# Refining a minibinder against a Tumebacillus UPF0178 protein

The target was UPF0178 protein EL26_14940 from Tumebacillus, or possibly one domain of it: MTLQIWIDGDGCPRGAVQFTLEEGERRGLDVWLVTNVHHEQQAQNRLVVDGHAQAVDLAILNRLKAGDVVITQDIGLAAMVLGRRGYALHPNGTEYDSGSMPLLLEMRESAAKHRRGGGRTRGPKKRSNEDQEKFQSCLAGVLDKIGGYE

The starting design was a 91-residue helical minibinder: SSAAELAKRLASEGTATDALQIIFGFAMSMPPEFIREVAKAYADVFAKDPEGREVLRKGRELAEKYLKDDPELYDALMKVFDELEAKVEAQ

Modelled complex:
């Protein structure tokens, strides 16, 4: 079975989108960029959805198959992807814990405490070169692992 | 709603553990009123899975441990677990 890669394009760093598109092309995998708005990066497969904040999540989940890979910063979407037996990766180079709900809930709680605790609240932390390198290694490693038996 | 319709289309493919993970995913992404509709779509999965009762117990423990700082969400999930348990018991 040939896996597909889904990018939750809302808020995903451009470097993560670009690397994922390039890596999918290198491996002969379909990569879908799903956004609420037109994204300036060109993608072989693009799905632009109209509407509310959950439209991207629903579009991905409607089309997701077991074994697919999803790139997302949204912990709720990641949890649902894992429940569908997919793989979920954060653009910072972290694979969401496969099958472990406690870790996902801890990640949610930590994010909520940061906002409430008066930490830096100017929006998402700026992405570092280390984050990009971690992401590239994480995605390549996951694809090597699961793509080896197609 | 469209979330509930999605959940219904997907509910026949998983275990109780998979369903629990999806319910928590919706809870983290959606307003609390949508959780009941999603949970209704998964009631049969919990009833048919031999592990369903234990998975619901684990779901309550997770909500108690991690969601007490969000009382609207906590209350909505606990009601959902009560309803799912009632349906499992009715089988």
């Amino acid at each position: 079975m040939t896996l597909q890669i889904w990018i939750d394009g809302d808020g995903c760093p451009r470097g993560a989108v670009q690397f994922t598109l390039e890596e999918g092309e290198r491996r002969g995998l379909d990569v879908w960029l799903v956004t609420n708005v037109h994204h300036e990066q060109q993608a072989q497969n693009r799905l632009v959805v109209d509407g509310h904040a959950q439209a991207v999540d629903l579009a991905i989940l409607n089309r997701l198959k077991a074994g697919d890979v999803v790139i997302t910063q949204d912990i709720g979407l990641a949890a649902m992807v894992l429940g569908r037996r997919g793989y979920a990766l954060h653009p910072n180079g972290t694979e969401y814990d496969s099958g472990s709900m406690p870790l996902l809930l801890e990640m949610r709680e930590s994010a909520a405490k940061h906002r409430r605790g008066g930490g830096r609240t100017r929006g998402p932390k700026k992405r570092s070169n280390e984050d990009q390198e971690k992401f590239q290694s994480c995605l390549a490693g996951v694809l090597d692992k699961i793509g080896g038996y197609e | 709603s469209s979330a509930a319709e999605l959940a219904k289309r997907l509910a026949s493919e998983g275990t109780a553990t998979d369903a629990l993970q999806i319910i928590f995913g919706f809870a983290m992404s959606m307003p609390p009123e949508f959780i009941r509709e999603v949970a209704k779509a998964y009631a049969d999965v919990f009833a048919k899975d031999p592990e369903g009762r234990e998975v619901l117990r684990k779901g309550r423990e997770l909500a108690e441990k991690y969601l007490k700082d969000d009382p609207e969400l906590y209350d909505a999930l606990m009601k959902v677990f009560d309803e799912l348990e009632a349906k499992v018991e009715a089988q």

The site on the target was mostly helical. It offered hydrophobic surface at L58 and L61, around M80, and at M101, P102 and L105, bordered by polar and charged residues such as Q54, N62, R84, R85 and R108. The binder laid helix 2 across the M80 region, with helix 1 against target L58 and L61 and helix 4 against target P102 and L105.

All structures and binding effects described here were predicted by computation, not measured.

## Trial 1: E13G, D18N, M30F and L67F

Were the binder to take on E13G, D18N, M30F and L67F, the predicted result would be a large improvement in binding. This variant became the current lead.

Both new loop phenylalanines reached more hydrophobic surface: F30 kept target Q54 and L58 and added M80, while F67 kept target R108 and added L105. Binder N18 exchanged a salt bridge with target R85 for packing against G83 and R85. Binder G13 and S12 gained backbone hydrogen bonds to that arginine, and binder L10 reached target L61. Because the mutations arrived together, none could be credited alone.

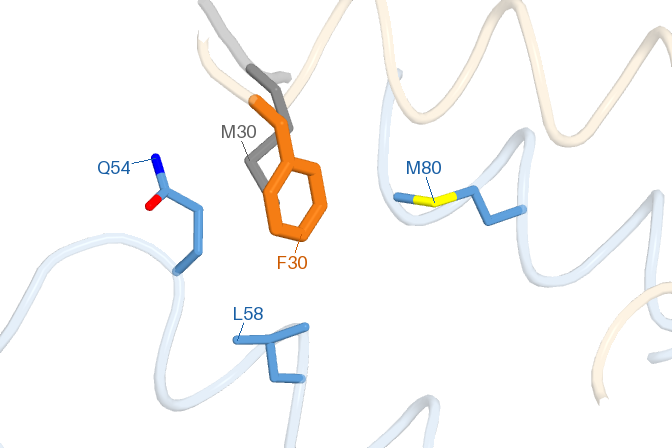
M30F is shown with target Q54, L58 and M80, with the old side chain gray, the new one orange and target residues blue. Here and below, any dashes link polar atoms that lie close in one sampled model; the text counts only contacts that most of the models share.

## Trial 2: S12E

Note: S12E was expected to strengthen the complex with the target. It was carried into the current lead.

This binder loop residue made a backbone hydrogen bond to target R85 both before and after. Elsewhere, hydrogen bonds appeared between binder S29 and target D74, and between binder Y66 and target R108. A negative charge may have suited the neighborhood of target R84 and R85, although no salt bridge was seen.

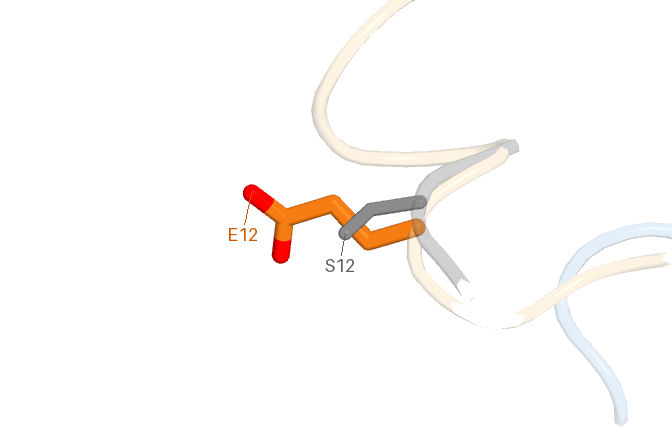
S12E is shown with no target residue close enough to draw.

## Trial 3: Q21M

After Q21M, the binder showed about the same predicted affinity as the current lead, which stayed in place.

On helix 2, Q21 had touched target G83 and M101 and hydrogen-bonded to the backbone of S98. Methionine gave up that bond and rested against target L82, S98 and M101, while binder S29 lost its contacts with target D74, G76 and L77. New nonpolar packing may have offset these losses.

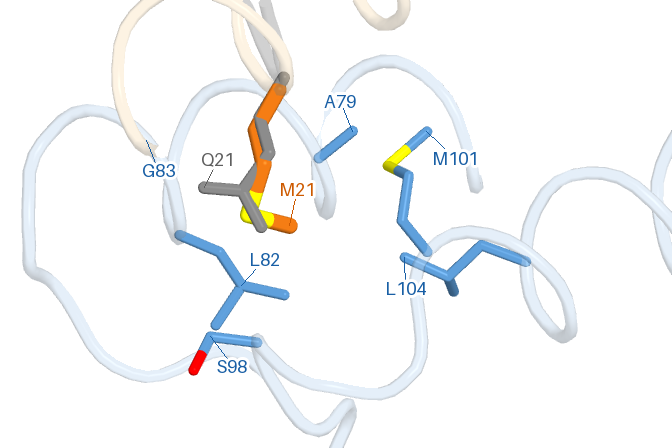
Q21M is shown with target A79, L82, G83, S98, M101 and L104.

## Trial 4: N18S, Q21S, F26H and F30I

Had the binder adopted N18S, Q21S, F26H and F30I, the modelled result would have been a large loss of binding. The set was discarded.

The variant could not be placed reliably on the target, so its contacts were unknown. In the current lead, binder N18 and Q21 met target G83, while binder F26 and F30 covered target M80. Smaller or more polar side chains probably undermined this central packing, though their separate effects were not resolved.

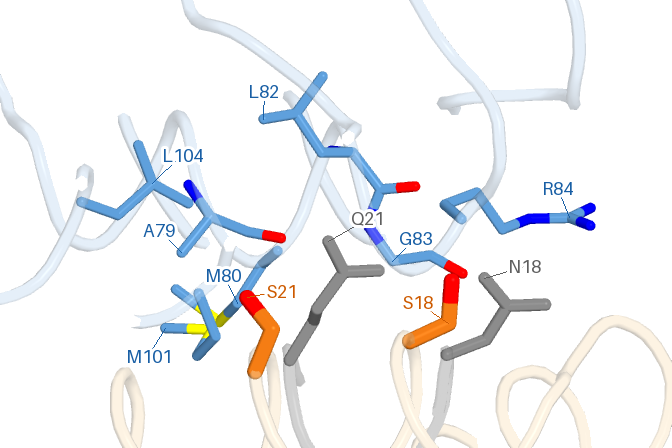
Q21S and N18S are laid onto the earlier design's pose, with target residues including M80, L82, G83, R84 and M101.

## Trial 5: R9W, I22N, F24I and L62Q

Together, R9W, I22N, F24I and L62Q were expected to weaken the complex greatly, and the current lead stood.

No dependable pose emerged. Binder R9 had hydrogen-bonded to target N62, binder I22 had met target M80 and G83, and binder F24 and L62 had shared target M101. Putting polar amides at hydrophobic positions 22 and 62 was one plausible cause, but helices 1, 2 and 4 all changed at once.

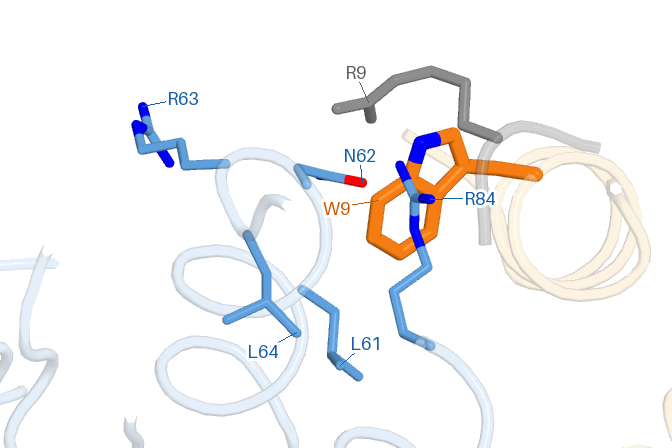
R9W is shown with target L61, N62, R63, L64 and R84.

## Trial 6: K79E

After K79E, computed affinity was roughly level with that of the current lead, and the mutation was not kept.

Neither side chain at this helix 5 position made lasting contact with the target, which probably explained the tolerance for a charge reversal. Some contacts shifted elsewhere, including loss of a hydrogen bond from binder R9 to target N62, with no clear net effect.

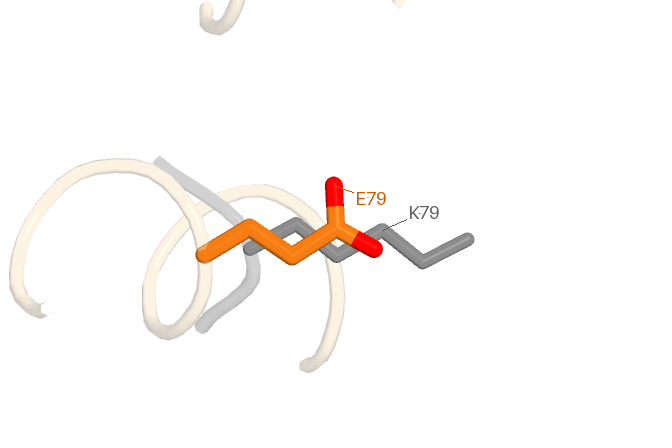
K79E is shown with no target residue within drawing range.

## Trial 7: I22V

Were I22V introduced, the predicted result would be a loss of binding. Isoleucine was retained.

Valine on helix 2 still touched target M80 and G83, but with one carbon fewer it may have filled the space less snugly. Binder S29 also lost target D74 and G76, although similar losses had accompanied the neutral Q21M.

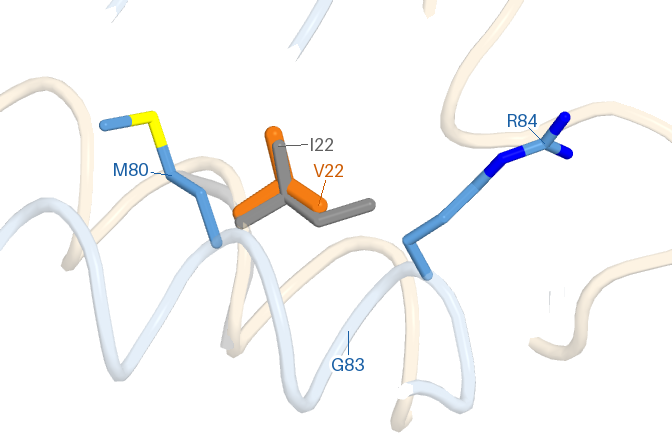
I22V is shown with target M80, G83 and R84.

## Trial 8: E12M

Note: E12M was expected to weaken the complex substantially. The current lead kept E12.

The backbone hydrogen bond to target R85 survived, so the direct contact did not explain the drop. Packing was lost between binder S29 and target G76, and between binder L62 and target M101. Since glutamate had outperformed both serine and methionine, its charge seemed the likeliest advantage.

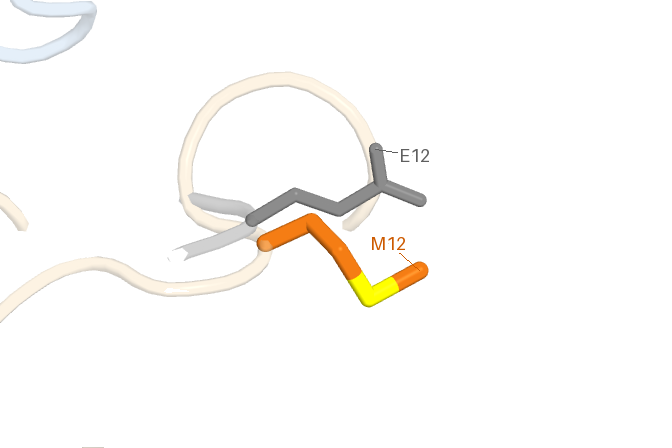
E12M is shown with no target residue near enough to appear.

## Trial 9: N18T, Q21T, F24L and S29H

After N18T, Q21T, F24L and S29H, predicted affinity fell far below that of the current lead, and all were dropped.

These helix 2 mutations left the binding pose uncertain. The small binder S29 had fitted against target G76 while hydrogen-bonding to D74 and the backbone of L77, so histidine may have been too bulky. The other mutations could equally have disturbed packing on target G83 and M101.

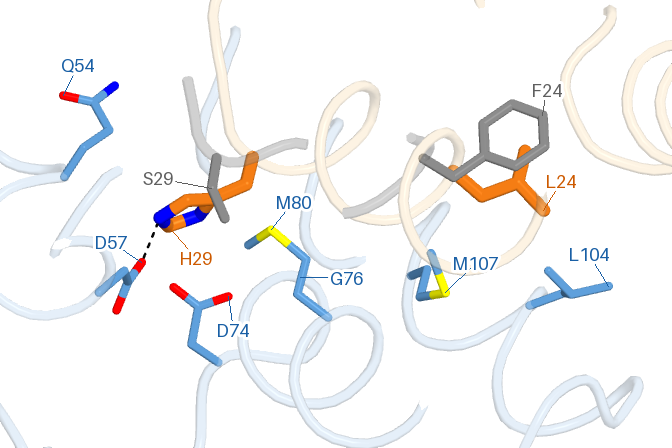
S29H and F24L are shown with target Q54, D57, D74, G76, M80, L104 and M107.

## Trial 10: L6F

Had the binder taken on L6F, the computed result would have been weaker binding, so leucine stayed.

On helix 1, L6 had rested against target L61 and N62. Phenylalanine kept both and added target L58, but binder S29 lost target D74, G76 and L77. The larger ring may have fitted less well and nudged the binder, illustrating that an added contact need not be a net gain.

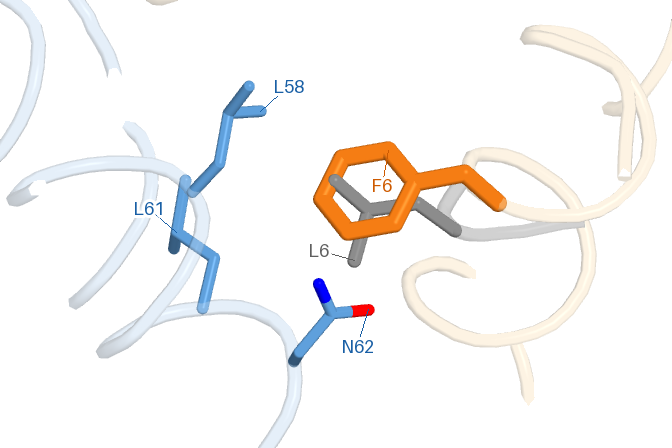
L6F is shown with target L58, L61 and N62.

## Trial 11: F24R and Y66L

The pair F24R and Y66L was expected to weaken the complex severely and was not carried forward.

The variant had no trustworthy pose. Binder F24 had lain against target M101, and binder Y66, on helix 4, against target L105 and E106. A charge beside hydrophobic surface, the removal of aromatic packing, or both could have been responsible.

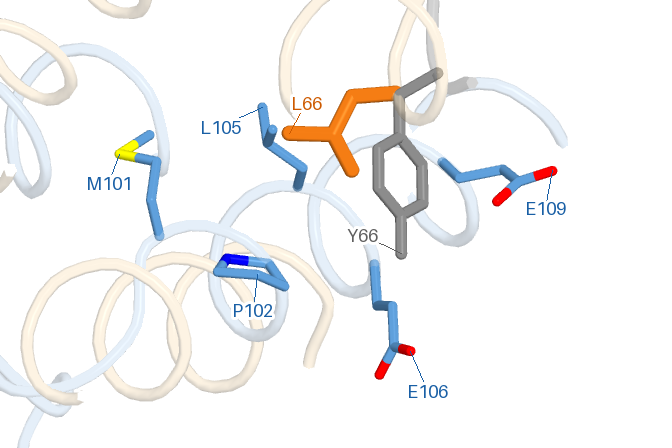
Y66L is laid onto the earlier design's pose, with target M101, P102, L105, E106 and E109.

## Trial 12: F24Y and D70N

After F24Y and D70N, the binder showed lower predicted affinity than the current lead, which was retained.

Binder Y24 kept target M101 and added L105, while loop position 70 had no stable target contact in either form. Binder Y66 swapped a hydrogen bond with target R108 for one with P102, and binder S29 lost target G76 and L77. The added hydroxyl may have suited the hydrophobic patch poorly, but an effect of D70N could not be excluded.

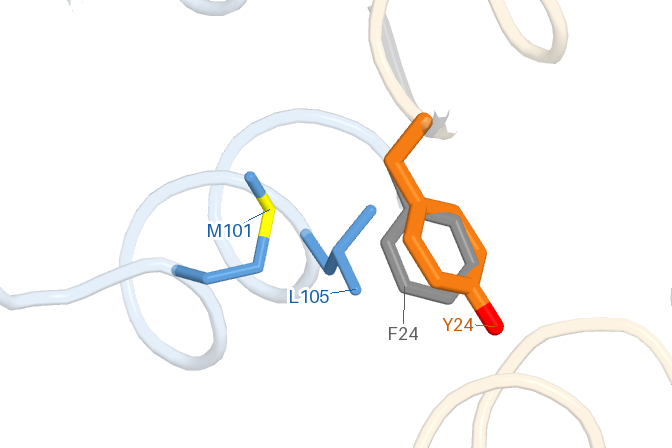
F24Y is shown with target M101 and L105.

## Trial 13: G13Y

Were the binder to accept G13Y, the modelled result would be a large loss of binding. Glycine was kept.

Glycine had only grazed target R85, and tyrosine merely brushed R84 and R85. Meanwhile, binder E12 lost its backbone hydrogen bond to target R85, and binder L10 lost target L61. Glycine permits backbone shapes that other residues disfavor, and this loop may have needed one.

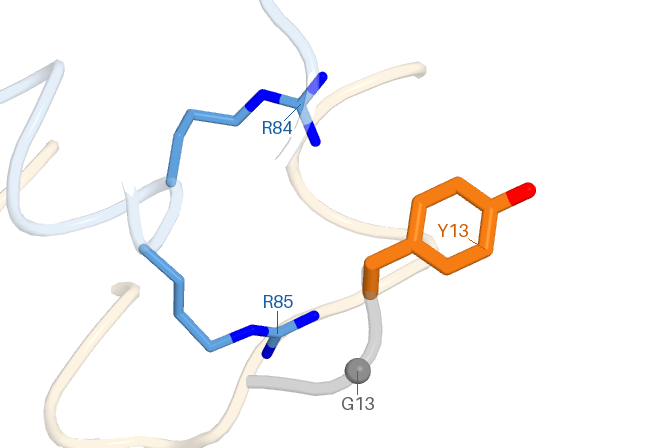
G13Y is shown with target R84 and R85.

## Trial 14: L6H

Note: L6H was expected to weaken the complex greatly. The current lead was unchanged.

Histidine touched only target L58, giving up L61 and N62, and the bond between binder E12 and target R85 disappeared. Taken with L6F, this suggested that binder position 6 preferred an aliphatic side chain to a ring, especially a polar ring.

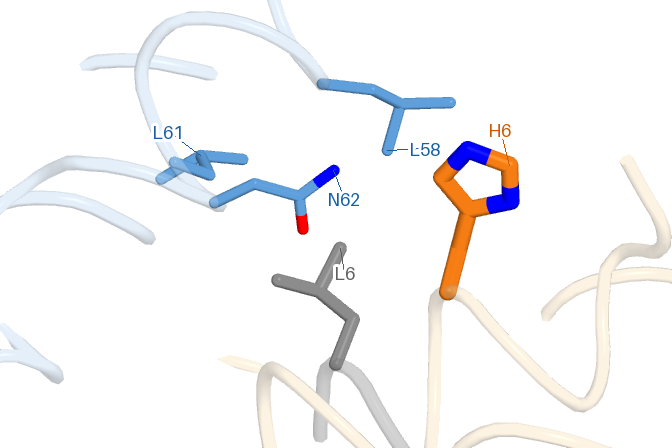
L6H is shown with target L58, L61 and N62.

## Trial 15: E12D

After E12D, predicted affinity roughly matched that of the current lead, so E12 remained.

Aspartate preserved the backbone hydrogen bond to target R85. With both acids faring alike, and serine and methionine worse, charge appeared to matter more than side-chain length.

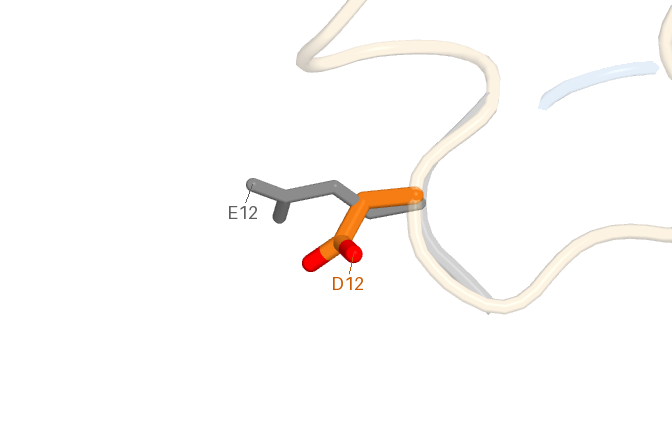
E12D is shown with no target residue close enough to include.

## Trial 16: A3F and Y42H

Were the binder to take on A3F and Y42H, the predicted result would be an improvement in binding. Both entered the current lead.

On helix 1, A3 had made no persistent contact, whereas F3 reached target L58. Position 42, on helix 3, had no stable target contact before or after. Binder F30 gained target D57, and binder I22 exchanged target M80 for R84. The new hydrophobic contact was a plausible explanation, but neither mutation was tested alone.

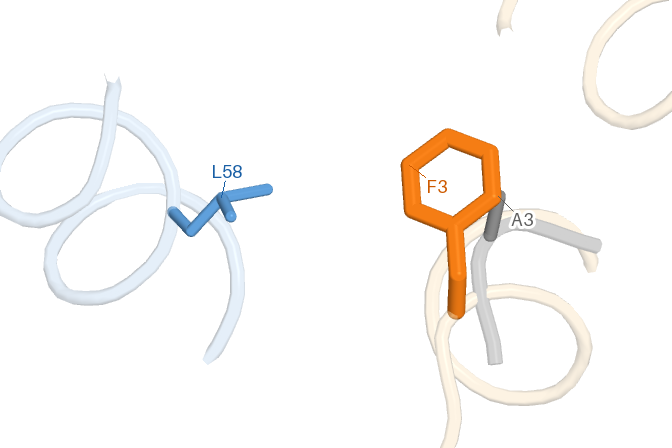
A3F is shown with target L58.

## The final design

The best design came from trial 16 and was predicted to bind far better than the start. It carried A3F, S12E, E13G, D18N, M30F, Y42H and L67F.

Final sequence: SSFAELAKRLAEGGTATNALQIIFGFAMSFPPEFIREVAKAHADVFAKDPEGREVLRKGRELAEKYFKDDPELYDALMKVFDELEAKVEAQ

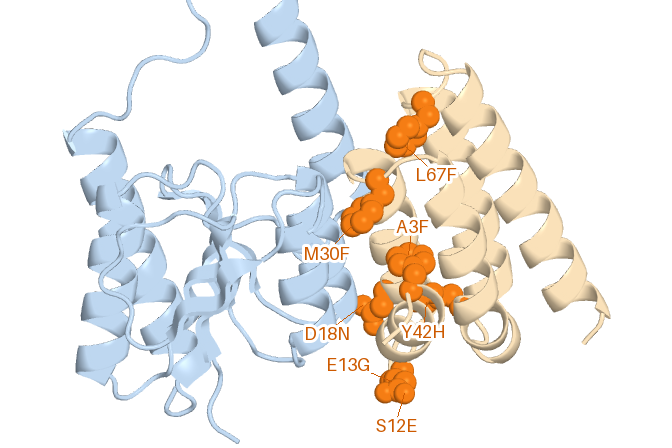
The whole final complex is shown with the target pale blue, the binder pale orange and side chains that differ from the start as orange spheres.

## What this target wants from a binder

The predictions favored hydrophobic coverage across the site. Binder F3 and L6 covered target L58 and L61, and binder F26 and F30 covered target M80, with binder I22 against nearby G83. Binder F24, M28, L62, Y66 and F67 covered the target stretch from M101 to R108. Leucine was preferred to rings at position 6, and isoleucine to valine at 22, whereas support for the aromatics came only from grouped mutations.

At the polar margins, the predictions favored an acid at binder position 12 and glycine at 13, beside target R85. The best design also kept binder N18 against that arginine, along with hydrogen bonds from binder R9, Q21 and S29 to target N62, S98 and D74, respectively.

The predictions argued against removing the charge at binder position 12, adding bulk at 13, or replacing several helix 2 contacts at once. Every variant that put a more polar side chain at hydrophobic positions 6, 22, 24, 26 or 62 was also predicted to bind less well.